A nanobody against a Pedobacter recombinase domain

The starting design is a nanobody that meets its target with all three CDR loops. CDR3 lies along a target strand, CDR2 rests between a helix and a pair of phenylalanines, and CDR1 adds polar contacts. The target is a resolvase/invertase-type recombinase catalytic domain-containing protein from Pedobacter, possibly just one domain of it. Every structure and effect here comes from a prediction model, and real binding may differ.

Target: MKEEKFAFGYMRVDNVHDDSVVNEKLKQLKDHCDIHKIEMPMIFAENKAVSGNFTGNAWKDLEMTLAHAEGRVQSIIVNDRDSLTKDMGVYLLKERELKEKYGVTIDIADGKSLKIDHSKGISIN

Starting design: QVQLVESGGGLVQAGDSLRLSCAASGRSISGLNIGWFRQALGKEREFVAVIGSFIDRTYYTDSVKGRFTISRDNAKNTVYLQMNSLKPEDTAVYYCARVLALPLDGTLYLVEADYWGQGTQVTVSS

Predicted structure:
Amino acid sequence: MKEEKFAFGYMRVDNVHDDSVVNEKLKQLKDHCDIHKIEMPMIFAENKAVSGNFTGNAWKDLEMTLAHAEGRVQSIIVNDRDSLTKDMGVYLLKERELKEKYGVTIDIADGKSLKIDHSKGISIN
Amino acid sequence: QVQLVESGGGLVQAGDSLRLSCAASGRSISGLNIGWFRQALGKEREFVAVIGSFIDRTYYTDSVKGRFTISRDNAKNTVYLQMNSLKPEDTAVYYCARVLALPLDGTLYLVEADYWGQGTQVTVSS
């Protein structure tokens, strides 16, 4: 039996109560999940005015939910790395911590996750 | 991919209780958000209650708070809606669905709902 794996979405937007802004970023996350056949039951969102670097209440709720997921969440989907932090050192430490603690990776929905190189074949890439 | 089947509806008197069941097949419900919705004759379908994935976060529409309780039994792969102190205005077809959820400020916003069940009728006579 195939074990079910999930993803959580995380986004920072100008105004979480502005449907047009939220839906634009949400579409990017959902399109990523559709392409990669990922189930994403929950999306966590914060206003950009909230400090980044993994300190907001929505991020805390995301991590608390991961702690109860018993390894069934494989990834956190974000629109771009700057959504999380502009500090590469903070990013790399957090990425390692997430992998070690919860077994999750960070996937960026901006088209960097998968490329097909026909000269090497899809299985190499 | 998931099939949801509602049961437990019926005809009751005001003040009575009913328990609705949303039985799932094809997938475990522990990773899903499951919501209850209702549609009275001639009205749009409205949100009633939802239980969140992994952690049992629960949210209710204002008109049912304190009277309705949503719960999950992972061993039976079933979500329940316990309805107490029923009123004639609770009369509706009740549906369960899988939902994509966005928790925000102590509220759970339901972004999408799919895999709707067939519905179960609840009729509350005065």
């Amino acid at each position: 039996m195939k074990e079910e794996k999930f993803a959580f979405g995380y986004m920072r937007v100008d105004n979480v109560h502005d449907d047009s802004v939220v839906n634009e970023k949400l579409k990017q996350l959902k399109d990523h999940c559709d392409i990669h056949k990922i189930e994403m039951p929950m999306i966590f969102a914060e206003n950009k005015a909230v400090s980044g670097n993994f300190t907001g209440n929505a991020w805390k709720d995301l991590e608390m939910t991961l702690a109860h997921a018993e390894g069934r969440v494989q990834s956190i989907i974000v629109n771009d790395r700057d959504s999380l932090t502009k500090d590469m050192g903070v990013y790399l430490l957090k990425e390692r911590e997430l992998k070690e603690k919860y077994g999750v990776t960070i996937d960026i929905a901006d088209g960097k996750s998968l490329k097909i190189d026909h000269s090497k074949g899809i299985s190499i890439n | 991919q998931v099939q949801l089947v509602e049961s437990g509806g019926g005809l009751v008197q005001a003040g009575d209780s009913l328990r609705l069941s949303c039985a799932a097949s094809g997938r475990s419900i522990s990773g899903l958000n499951i919501g209850w919705f209702r549609q009275a004759l001639g009205k749009e379908r409205e949100f009633v209650a939802v239980i969140g994935s992994f952690i049992d976060r629960t949210y209710y529409t204002d008109s049912v708070k304190g009277r309705f309780t949503i719960s999950r039994d992972n061993a039976k792969n079933t979500v329940y809606l316990q309805m107490n102190s029923l009123k004639p205005e609770d009369t509706a077809v009740y549906y369960c669905a899988r939902v994509l959820a966005l928790p925000l400020d102590g509220t759970l916003y339901l972004v999408e709902a799919d895999y709707w069940g067939q519905g179960t009728q609840v009729t509350v006579s005065s």

Residues are numbered sequentially along each chain, not by an antibody scheme. Each design makes one swap in the running best, initially the starting nanobody.

The binder's L104, in CDR3, rests against the target's V16. In which direction does L104I push binding?

Prediction: nowhere; it stays put. I104 still meets V16, and the binder's L100 picks up the target's K30. The two similar hydrophobic side chains seem interchangeable here.

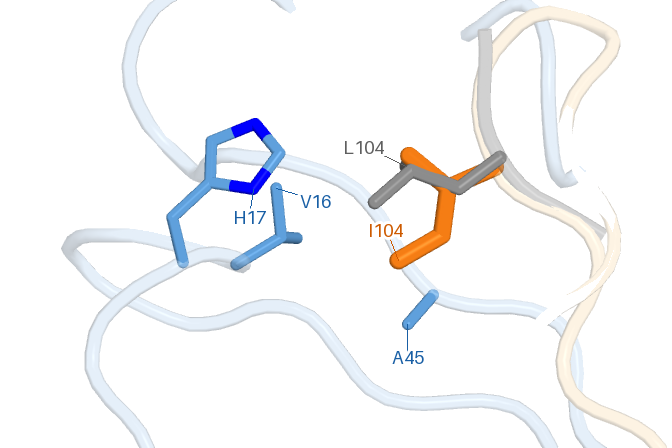
L104I near the target's V16, H17 and A45, with the old side chain gray, the new one orange and target residues blue. In every panel, a dashed line is a polar contact in that particular model; the text goes by what most predictions agree on, which may be fewer bonds.

Also in CDR3, L100 lies across the target's P41, M42 and I43. Does L100W compromise binding?

Prediction: no, binding is intact. Tryptophan keeps P41 but trades the other two for the target's C33, E39 and M40, while the binder's D105 gains a hydrogen bond to the target's H17. There appears to be room for a large ring, but no net reward.

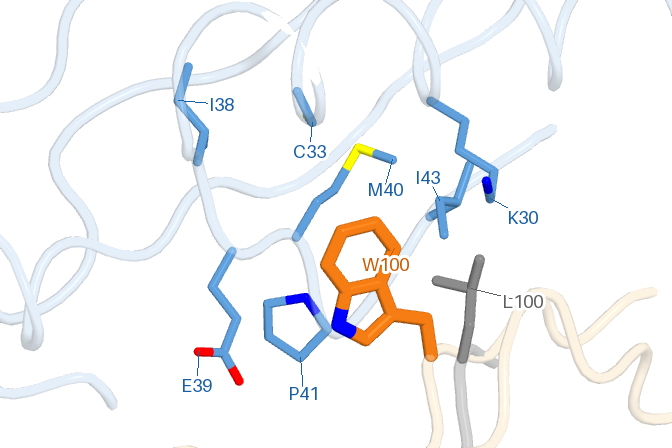
L100W with the target's C33, E39, M40 and P41.

L100G removes that same side chain from the target's P41, M42 and I43. How does it alter the way the binder recognises the target?

Prediction: recognition is essentially unchanged. Glycine only grazes P41, and the binder's L104 leaves the target's V16. However, the binder's S53 and L102 gain contacts with P41, and its A101 packs against I43. These neighbours may compensate for the missing leucine.

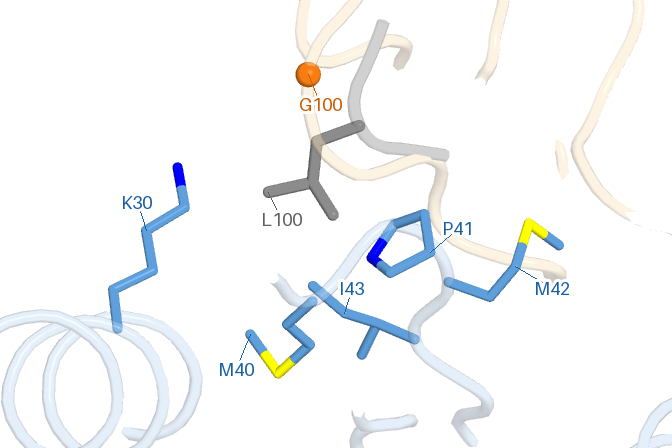
L100G beside the target's P41, M42 and I43.

Next door, the binder's V99 only brushes the target's P41. Up, down or flat: how does V99M affect binding?

Prediction: flat. Methionine is just as peripheral, so its extra length probably finds nothing to grip. Added contacts from the binder's L100 and D105 make no evident difference.

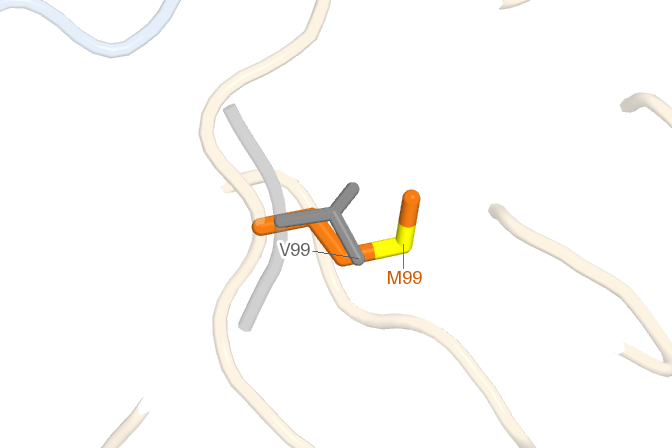
V99M, with no target residue close enough to be drawn.

In CDR1, G31 sits at the fringe of the target's F6, P41 and R72. Which way does G31L push binding?

Prediction: downward. Leucine packs against F6 and R72, but the binder's S30 loses its hydrogen bond to R72. A side chain here may crowd the loop out of position, costing more than the new packing earns.

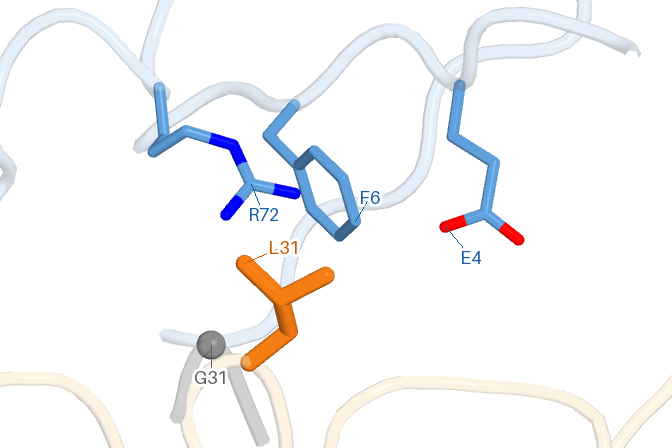
G31L with the target's E4, F6 and R72.

Another CDR1 residue, R27, leans on the target's E4 and forms salt bridges with E4 and E39. Is binding compromised by R27N?

Prediction: no, it holds about level. Asparagine still touches E4, though both bridges disappear, and the binder's S53 and L100 add contacts. Charge pairs at an interface's edge often contribute little because water competes for them, which may apply here.

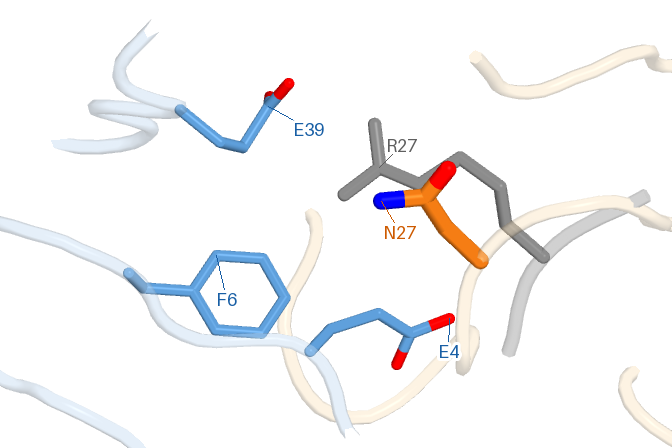
R27N near the target's E4, F6 and E39.

At the end of CDR1, N33 hydrogen-bonds to the backbone of the target's P41. What does N33T do to recognition?

Prediction: recognition improves, and this design becomes the running best. Threonine keeps the hydrogen bond, while the binder's L32 now packs against the target's F6, and its S53 against F8 and P41. The shorter, branched side chain probably lets CDR1 and CDR2 settle closer.

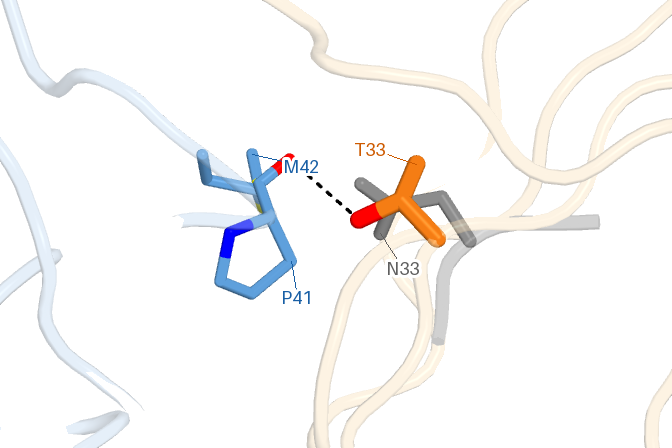
N33T beside the target's P41 and M42.

In CDR2, I55 nestles against M64, T65 and H68 on a target helix. With N33T carried forward, does I55E send binding up, down or leave it flat?

Prediction: down. Glutamate hydrogen-bonds to T65 and keeps H68, but gives up M64 and comes close to the target's negatively charged D61. The binder's S53 and F54 also lose contacts. Charge repulsion and reduced hydrophobic packing are both plausible causes.

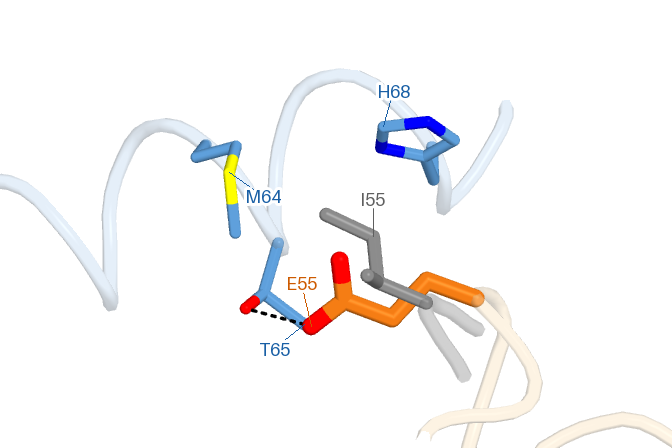
I55E against the target's M64, T65 and H68.

In the running best, the binder's L104 now touches the target's V13 and A45. In which direction does L104I move binding in this setting?

Prediction: neither way. Isoleucine meets the target's V16 instead, and the binder's D105 switches its hydrogen bond from the target's N47 to H17. This stretch of CDR3 seems to have several comparable resting places.

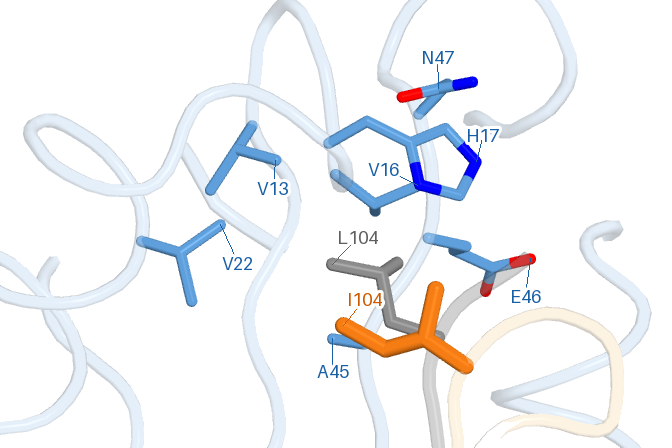
L104I among target residues including V13, V16, H17, A45 and N47.

The binder's F54, in CDR2, fills a pocket lined by the target's F6, F8, T65, A69, R72 and V73. Does F54Q compromise binding?

Prediction: yes, severely. Glutamine retains only F6, A69 and R72, and the binder's L32 and S53 lose packing too. A flexible polar side chain is likely a poor substitute for a ring in this largely hydrophobic pocket, and the ring may also steady its neighbours.

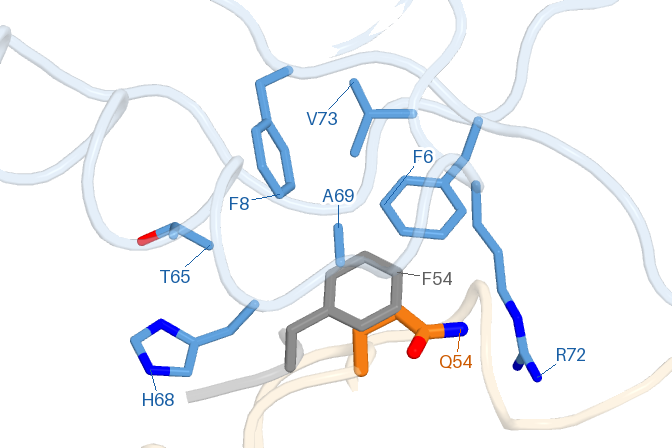
F54Q with the target's F6, F8, T65, A69, R72 and V73.

Back in CDR3, D105 hydrogen-bonds to the target's N47. How does D105E change recognition?

Prediction: it improves, giving a new running best. Glutamate preserves the N47 bond, and the binder's Y109 gains a hydrogen bond to the target's D19 and packing against V22, although L100 lets go of the target's K30. The extra methylene may give the loop enough slack to bring Y109 onto the helix.

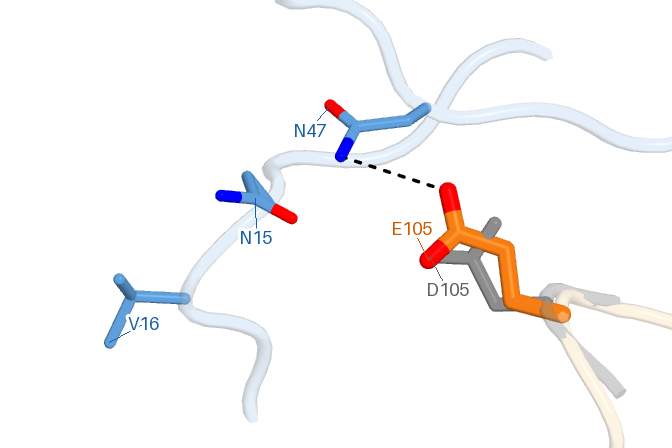
D105E near the target's N15, V16 and N47.

The running best now carries N33T and D105E, and its G31 still just skims the target's F6, P41 and R72. Up, down or flat for binding with G31K?

Prediction: sharply down. Lysine packs against F6 and R72, placing its positive charge near the arginine's. The binder's L32, T33 and S53 lose contacts with the target's F6, P41 and F8 respectively. Repulsion probably compounds the crowding suspected with leucine.

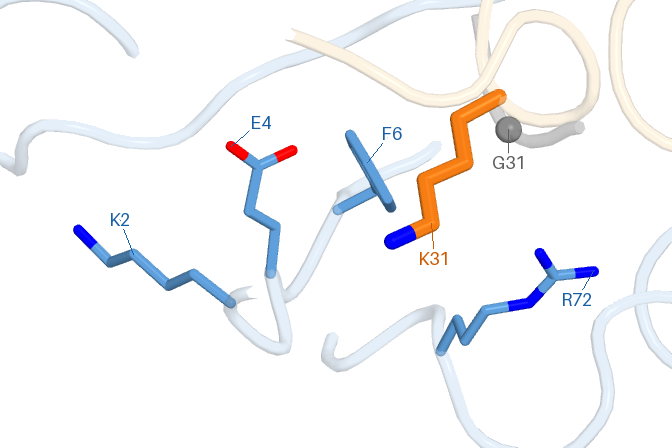
G31K with the target's K2, E4, F6 and R72.

In CDR2, G52 makes only glancing contact with the target's M42. Where does G52A push binding?

Prediction: downward. Alanine packs against M42, as does the binder's T33, but the binder's S53 loses the target's F8 and M42, and I55 loses M64. Even a methyl group may be enough to nudge CDR2 out of its seat.

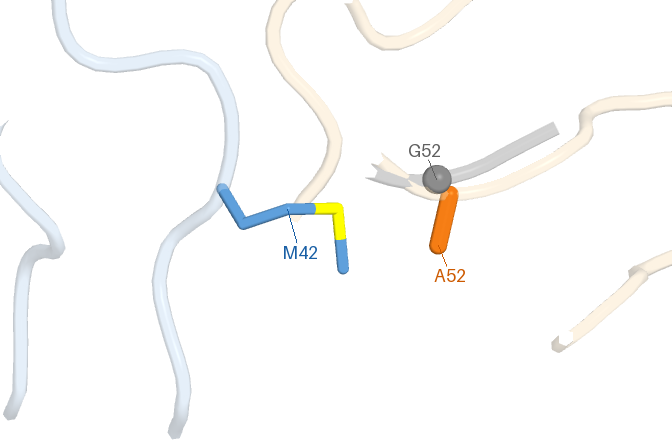
G52A beside the target's M42.

G31Y puts an aromatic ring where the binder's glycine hardly reaches the target's F6, P41 and R72. Does it compromise binding?

Prediction: yes, binding is weakened. Tyrosine packs against F6 and R72 and hydrogen-bonds to R72, but the binder's S30 loses its own bond to that arginine, and L32 and T33 lose packing. Leucine, lysine and tyrosine all make contacts at their neighbours' expense, suggesting that bulk is the shared problem.

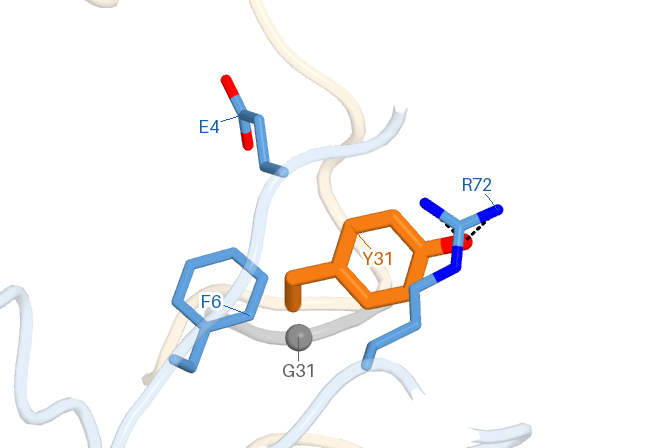
G31Y with the target's E4, F6 and R72.

In CDR3, A101 forms backbone-to-backbone hydrogen bonds with the target's P41 and I43. How does A101I alter recognition?

Prediction: recognition improves, and the swap is kept. Both backbone bonds survive, isoleucine adds packing against the target's M42, and the binder's Y109 now also packs against the target's D19. Beta-branched residues favor an extended backbone, so isoleucine may support the strand pairing while covering a hydrophobic neighbour.

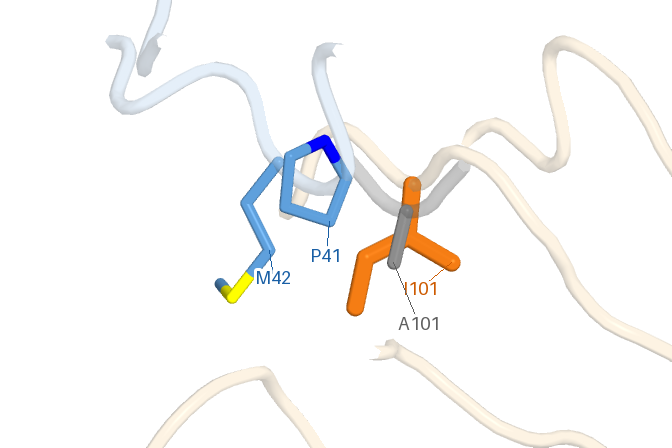
A101I beside the target's P41 and M42.

That design, combining N33T, A101I and D105E, is the best overall. It is predicted to bind far better than the start, and its interface is modelled with confidence.

Final design: QVQLVESGGGLVQAGDSLRLSCAASGRSISGLTIGWFRQALGKEREFVAVIGSFIDRTYYTDSVKGRFTISRDNAKNTVYLQMNSLKPEDTAVYYCARVLILPLEGTLYLVEADYWGQGTQVTVSS

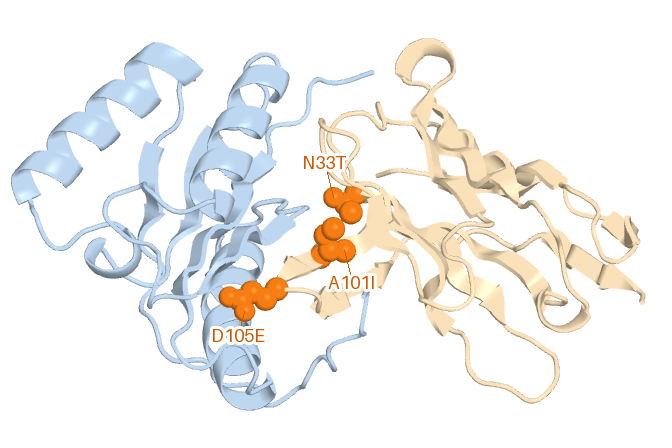
The final complex, with the target pale blue, the binder pale orange and side chains that differ from the start as orange spheres.

The predictions favor a binder that covers two neighbouring surfaces of this target. One is the pocket around the target's F6, F8, T65 and A69, where the binder does best with phenylalanine at 54 and hydrophobic isoleucine at 55 on the adjoining helix. The other is the target's P41 to I43, served by backbone pairing and a branched hydrophobic side chain at binder position 101, with a compact hydrogen-bonding threonine at 33. Further along CDR3, glutamate is favored over aspartate at 105, perhaps for how it positions the loop, since in the final model it rests on the target's V16 and no longer bonds to N47.

Binder positions 27, 99, 100 and 104 tolerate the swaps tried. The predictions argue against a polar replacement for the ring at 54, negative charge at 55 near the target's D61, and replacing the glycines at 31 and 52, above all with a positive charge at 31 beside the target's R72. They favor added packing where it leaves the neighbouring contacts in place.